Side chains at the interface of a minibinder and sigma-24

The surface that the binder covered on its target, RNA polymerase subunit sigma-24, was mostly helical and rich in arginine. It joined helices from the first half of the chain to helices and a short loop from the second half. The binder was a helical miniprotein of 81 residues.

Target sequence: MSEAEFTDFVTHRSPALLRTAYLLCAGDHAAAEDLLQEVLERVYPRWRRIRRQPEPYVRAALTNAATNRWRRRGRRPAESPLEWEGAPPQVAGPEQRVLDRDQVVQALGTLPPRMRAVLVLRYFDDLSEADTAAALRCGVGTVKSQASRGLARLRELMTTNDTTASRST

Starting binder sequence: DAFAQLAEIMRMFGYEGPPTLEEMIAFLKEAEFKSFDDLRKYFVYQFNPGAEDLDEEEFEAKLDEYNSPSTRELYEAYKAN

Structure prediction before any mutation:
């Protein structure tokens, strides 16, 4: 694939890929832009070797880079000062019920990085279980179990947040 | 140590506390490894975010990092169950 094809790919596919990065970064737009830029810089030298649709390749790279950033920080997002996770600092925004999408993004930020990646790829990027397993380099059984556990955790967190956050106004 | 590494992978998937051997085996069974090399590749991908970008020689070099006695021990425990 040529440099012109890479530029065309970035121009046409970056909005969708940035949304994936945004979800993986728990709503931190600056971290999402940084993540996508990091991944595209690694993909560019390999561009000629991509034989098929490059978007699945870049999505896999995004999930792996996001997981690595979580590991390098040495913490799950819930208890550390948050830098790249982007979670609001808070205590109590009374307007948390305004958008269901904002609640989901915040809840995703509380999940472990591979569980979050399963939900993002499966339900936001609409990948099949098989394609998700391929992107994460794990078994389809792992994708099935993590999707089930991840949805259950989101429901629990959104119910808890709904009771606490929305009632504070 | 492959057992510690698997515990870290399980933590990335949201498992809390130190897993028992039975929990580790159950987790691995979800992936259905066909060989020792499949387990080694699994570790490469979970711990090396650029592995999908590596050529075959670079990937083989990463695989060599997961050829320890503890990795073999983990695979044998998986197979035995």
């Amino acid at each position: 694939m040529s440099e012109a094809e890479f530029t065309d790919f970035v121009t046409h596919r970056s909005p969708a890929l940035l949304r994936t990065a945004y979800l993986l970064c728990a709503g931190d737009h600056a971290a999402a832009e940084d993540l996508l830029q990091e991944v595209l810089e690694r993909v560019y030298p390999r561009w000629r070797r991509i034989r098929r649709q490059p978007e699945p390749y870049v999505r896999a790279a995004l999930t792996n880079a996001a997981t690595n950033r979580w590991r390098r920080r040495g913490r799950r997002p819930a208890e550390s000062p948050l830098e790249w996770e982007g979670a609001p600092p808070q205590v109590a925004g009374p307007e948390q019920r305004v958008l269901d999408r904002d609640q989901v993004v915040q809840a995703l930020g509380t999940l472990p990085p591979r569980m979050r990646a399963v939900l993002v790829l499966r339900y936001f990027d609409d990948l099949s279980e098989a394609d998700t397993a391929a992107a994460l380099r794990c078994g389809v059984g792992t994708v099935k179990s993590q999707a089930s556990r991840g949805l259950a955790r989101l429901r629990e967190l959104m119910t808890t947040n709904d009771t606490t956050a929305s009632r504070s106004t | 140590d492959a057992f510690a590494q698997l515990a870290e992978i399980m933590r990335m998937f949201g498992y809390e506390g130190p897993p028992t051997l039975e929990e580790m085996i159950a987790f691995l069974k979800e992936a259905e490894f066909k060989s020792f090399d499949d387990l080694r590749k699994y570790f490469v991908y979970q711990f090396n975010p650029g592995a999908e970008d590596l050529d075959e020689e670079e990937f083989e070099a990463k695989l060599d990092e997961y050829n320890s006695p503890s990795t073999r021990e983990l695979y044998e425990a998986y197979k035995a169950n």

At the start, M12 and F13 of binder helix 1 both lay against target R114. Binder helix 2 met target G141, T142 and S145, helix 3 met target L136 to C138, and the following loop reached target R46, Y57 and N68. Every structure and outcome here is a computed estimate, presumably reasonable but never measured. Each round tested one or more swaps in the binder against the working design, the best variant up to that point.

1. Y15→E was disfavored by the calculation. In the loop after binder helix 1, the tyrosine had rested against target R149 and hydrogen-bonded to it. With glutamate, the binder could not be placed reliably on the target. An acid might seem a natural partner for arginine, but charge apparently could not replace the reach and flat surface of the ring.

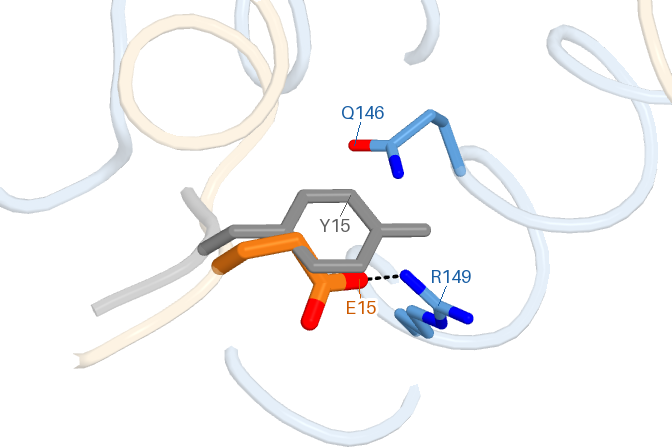
Binder swap Y15→E beside target Q146 and R149, with the old side chain in gray, the new one in orange and target residues in blue. Dashes in these pictures mark polar contacts in a single prediction; the text follows the consensus of the predictions, so the two can differ.

2. F13→D/Y15→A was disfavored as a pair. Binder F13 had nestled against target R114, T142 and Q146, while Y15 had engaged target R149. No dependable complex emerged without these rings. Both swaps removed packing surface, and aspartate is costly to shield from water, but their effects could not be separated.

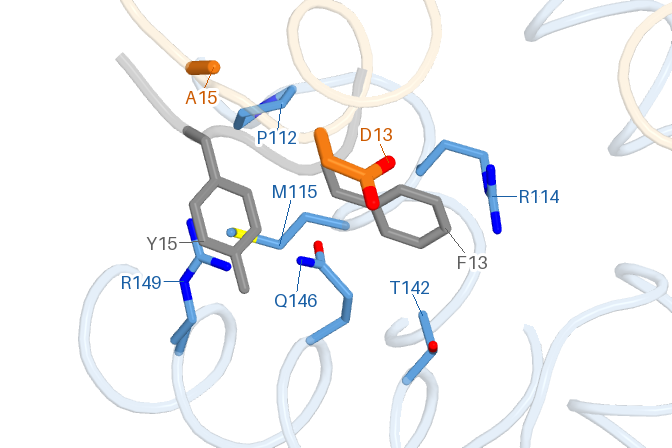
Binder swaps F13→D/Y15→A, with target R114, T142, Q146 and R149.

3. L54→P was strongly disfavored. The leucine, in the loop after binder helix 3, had only grazed target R46, yet the variant's position on the target became uncertain. So faint a contact did not explain the result. Proline restricts the backbone and lacks an amide hydrogen, so it may have distorted the loop.

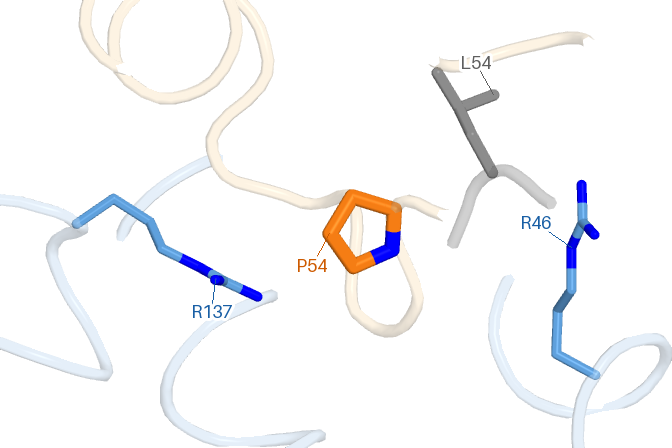
Binder swap L54→P, overlaid on the earlier design's pose, near target R46 and R137.

4. Y45→S/E52→R lost to the working design in the calculation. On binder helix 3, Y45 had leaned on target R137 and hydrogen-bonded to it, while loop residue E52 had brushed target Y57, A61, N64 and R137. The variant had no clear docking arrangement. Serine may have been too short, or the new arginine may have been repelled by this basic surface.

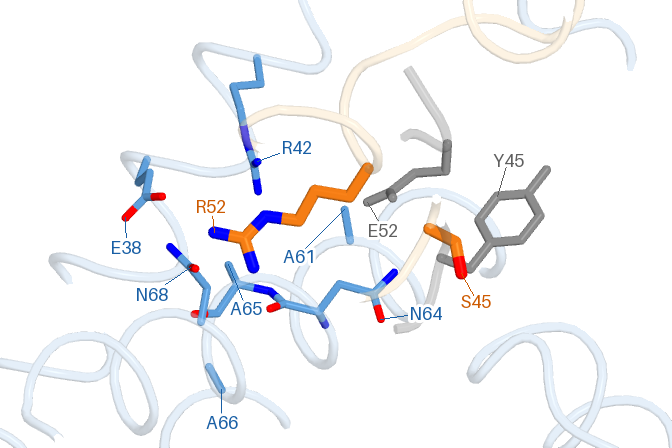
Binder swaps Y45→S/E52→R, overlaid on the earlier design's pose, with target R42, A61, N64 and N68 among the residues drawn.

5. With R11→M, the calculation disfavored the variant and gave no trustworthy placement for it. Binder R11, on helix 1, had made only glancing contact with target W70 and P112, which left the loss unexplained. A charged residue may simply have suited this edge of the interface better than a nonpolar one.

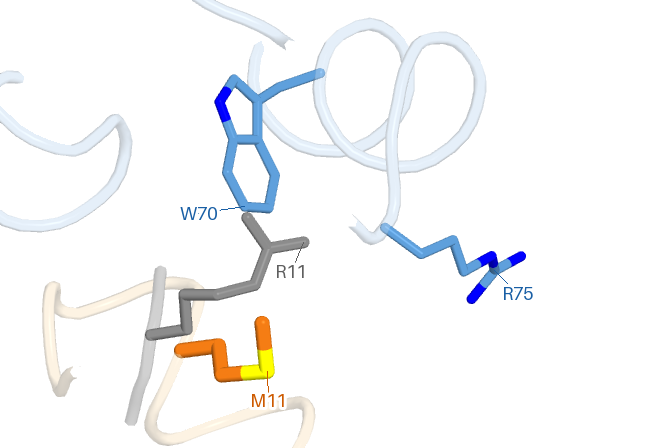
Binder swap R11→M near target W70 and R75.

6. L54→D was neither favored nor disfavored, and the leucine stayed. Its light touch on target R46 gave way to an aspartate with no persistent target contact. Because a small, charged residue was tolerated here, the damage in round 3 probably came from proline's effect on the backbone rather than from losing leucine.

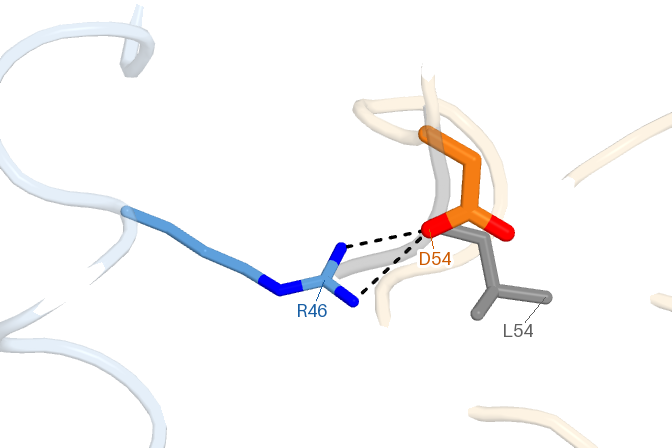
Binder swap L54→D beside target R46.

7. F47→L was favored by the calculation and entered the working design. Before and after the swap, this residue of binder helix 3 hydrogen-bonded to target R71 through its backbone, so the contacts did not account for the gain. The smaller leucine may have fitted more easily among its neighbors.

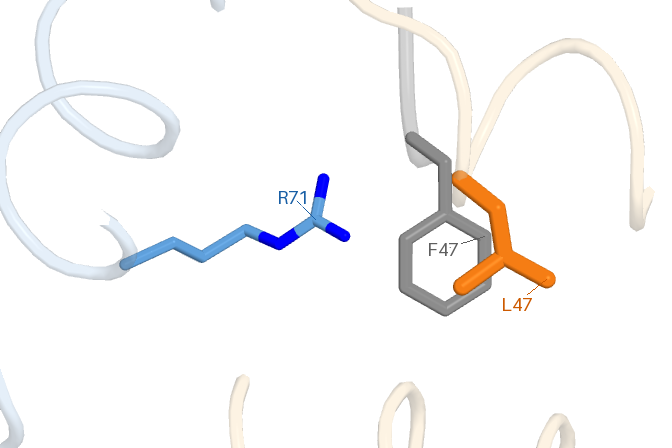
Binder swap F47→L beside target R71.

8. A31→Q came out favored and was carried forward with L47. On binder helix 2, alanine had scarcely reached target G139 and T142. Glutamine hydrogen-bonded to T142 and to the backbone of G139, suggesting that its longer, amide-tipped side chain reached polar groups that a methyl could not satisfy. Elsewhere, binder E30 gained a hydrogen bond to target T142, and binder E52 gained bonds to target N64 and, through its backbone, Y57.

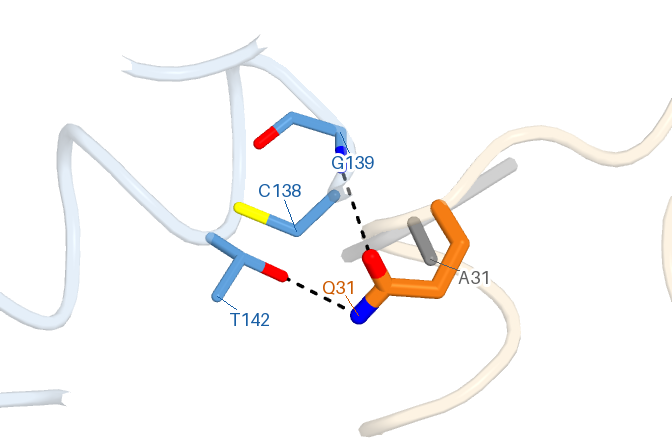
Binder swap A31→Q with target C138, G139 and T142.

9. For M12→E, the calculation favored keeping methionine. On binder helix 1, M12 had packed against target T67, W70 and R71 and shared a backbone hydrogen bond with R114. Glutamate kept that bond, lay against target W70 and R114, and formed salt bridges with R71 and R114. The backbone of binder Q46 gained bonds to those arginines, while that of L47 lost its bond to R71. The new ion pairs presumably did not repay the cost of stripping water from a carboxylate and giving up methionine's nonpolar packing.

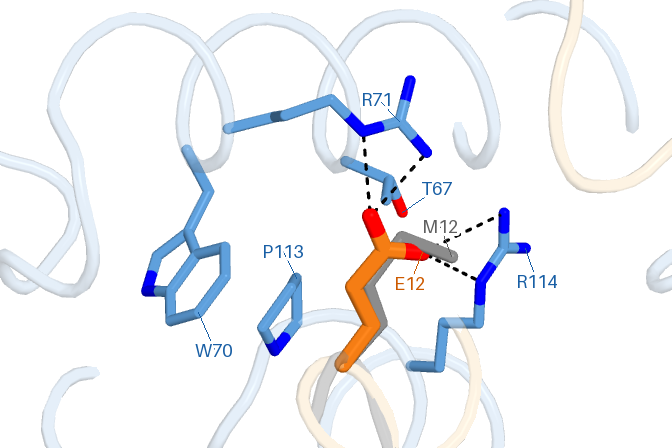
Binder swap M12→E among target T67, W70, R71 and R114.

10. Q46→R was heavily disfavored. From binder helix 3, glutamine had hydrogen-bonded to target R114 and to the backbone of L136 and R137, linking separate stretches of the target. With arginine, the prediction settled on no convincing complex. A longer, positive side chain probably could not reproduce the amide's geometry, and it would have brought like charges together.

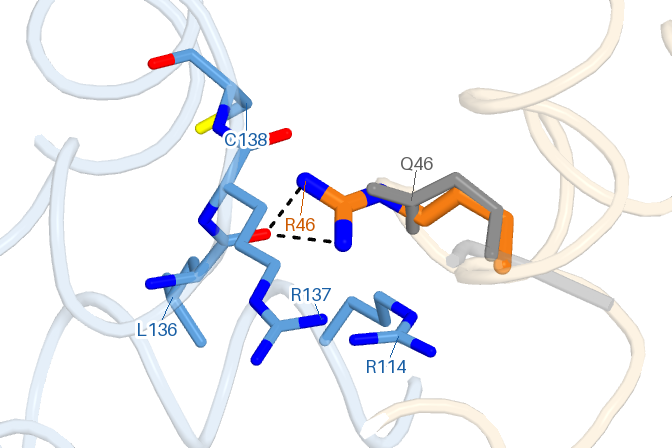
Binder swap Q46→R with target R114, L136, R137 and C138.

11. E8→S/F13→L was disfavored by a wide margin. On binder helix 1, E8 had formed a salt bridge with target R71. Binder F13 had packed against target R114, T142 and Q146, with its backbone bonded to Q146. The variant could not be docked with any certainty. Losing the charge, the ring or both could have been responsible, since neither swap was tested alone.

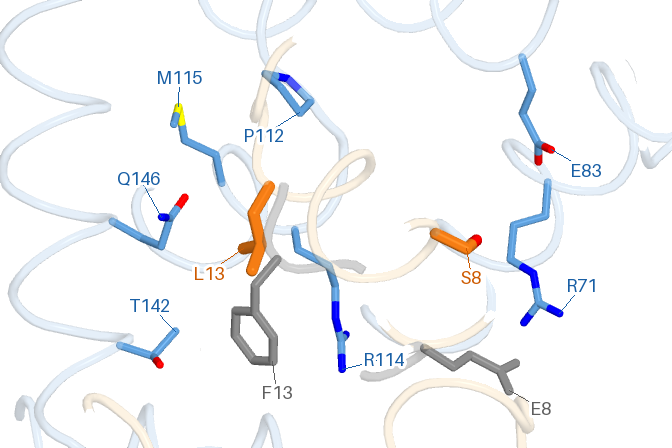
Binder swaps E8→S/F13→L, with target R71, R114, T142 and Q146.

12. When M12→W/E30→Q was tried, the calculation disfavored it. Tryptophan retained methionine's contacts and added packing against target R114. On binder helix 2, Q30 still lay against target G141 and T142 and bonded to T142, but it lacked glutamate's hydrogen bond to S145. That missing bond, the lost negative charge or crowding by the larger ring might each have mattered.

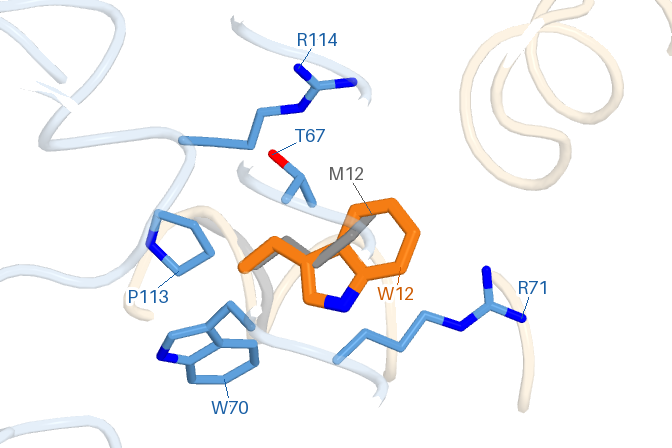
Binder swap M12→W among target T67, W70, R71 and R114.

13. Y42→F won the calculation's favor and joined the working design. Either ring, projecting from binder helix 3, rested on target C138, and after the swap binder F13 touched C138 as well. The tyrosine hydroxyl had made no hydrogen bond to the target, so removing it may have spared an unsatisfied polar group and allowed closer packing around the cysteine.

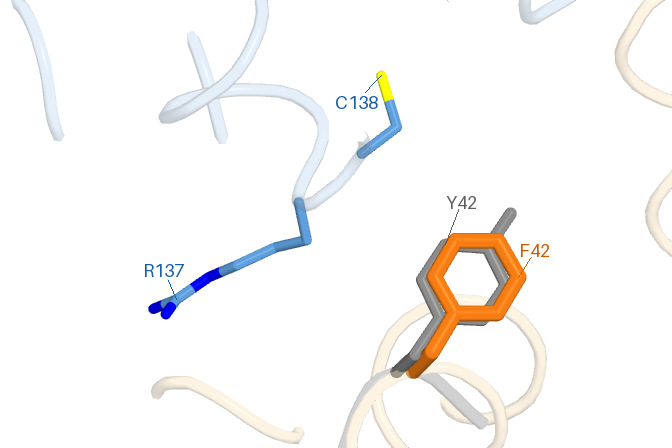
Binder swap Y42→F beside target R137 and C138.

14. Y45→N left the calculation essentially indifferent, and tyrosine was retained. In the working design, Y45 now only packed against target R137. Asparagine kept that contact and added a hydrogen bond, while binder E52 gained packing against target A61. The ring thus seemed dispensable if its replacement still engaged R137, although this did not settle which swap had hurt in round 4.

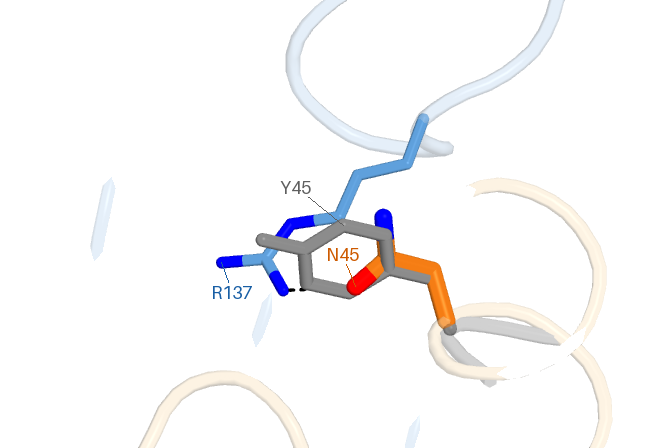
Binder swap Y45→N beside target R137.

15. F42→H was disfavored, so phenylalanine remained. Histidine preserved the contact with target C138 and even added a hydrogen bond to the backbone of R137. Both tyrosine and histidine had now ranked below phenylalanine, which suggested that a nonpolar ring was worth more here than the ability to hydrogen-bond.

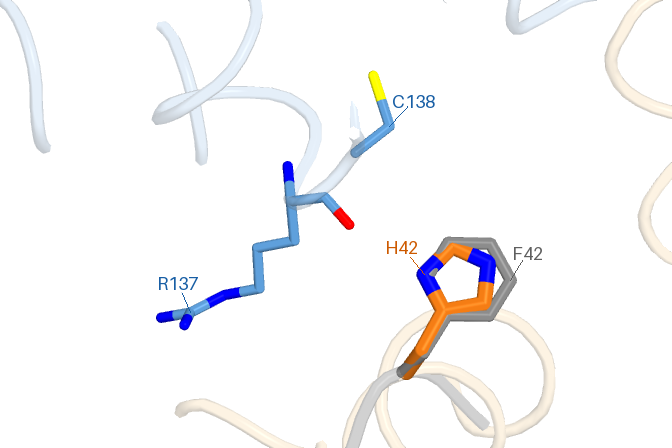
Binder swap F42→H beside target R137 and C138.

16. F13→Y/D53→V was favored by the calculation, and both swaps were kept. Binder Y13 maintained the packing against target R114, T142 and Q146 and the backbone bond to Q146, but no longer touched C138. In the loop after binder helix 3, D53 had made salt bridges with target R42 and R46 and hydrogen bonds to R46 and Y57, whereas valine simply packed against those arginines. Binder E58, on helix 4, picked up a salt bridge with target R46, and binder E52 gained packing on target A61 while losing it on Y57. The loop may have found a better seat, but neither swap could be credited alone.

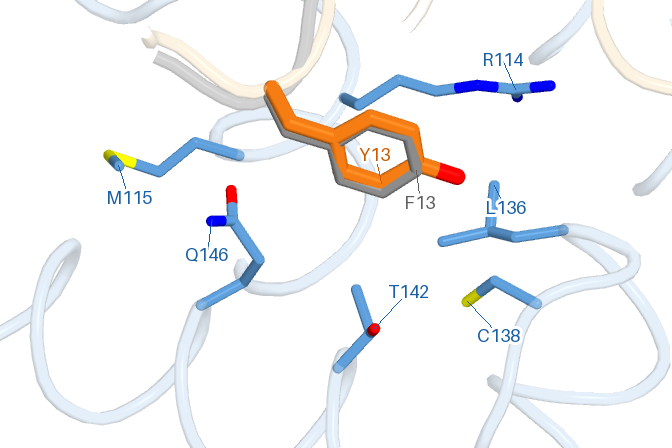
Binder swap F13→Y among target R114, C138, T142 and Q146.

The best design overall was the one from round 16, which carried F13→Y/A31→Q/Y42→F/F47→L/D53→V. The calculation favored it greatly over the start and predicted its interface with confidence.

Final binder sequence: DAFAQLAEIMRMYGYEGPPTLEEMIAFLKEQEFKSFDDLRKFFVYQLNPGAEVLDEEEFEAKLDEYNSPSTRELYEAYKAN

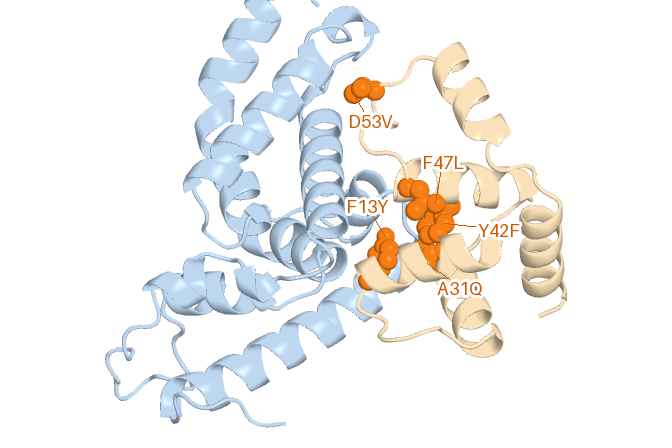
The whole final complex, with the target in pale blue, the binder in pale orange and the side chains that differ from the start as orange spheres.

Taken together, the predictions favored a binder that combined nonpolar packing with well-placed amides. They preferred methionine at binder position 12 against target T67, W70 and R71, phenylalanine at 42 on target C138, and leucine over phenylalanine at 47. Glutamines at 31 and 46 bonded to the target backbone around L136 to G139, and tyrosine at 15 engaged target R149. An aromatic ring at binder position 13, glutamates at 8 and 30, and valine at 53 also belonged to the favored pattern, though the evidence for these came only from paired swaps. Binder position 45 tolerated asparagine, and 54 tolerated aspartate.

The predictions argued most strongly against arginine at binder position 46, proline at 54 and the pair E8→S/F13→L. They also disfavored polar rings at 42 and methionine at 11. Despite the target's many arginines, glutamate was a poor replacement at binder positions 12 and 15, where the modelled interface appeared to reward packing against those arginines more than matching their charge.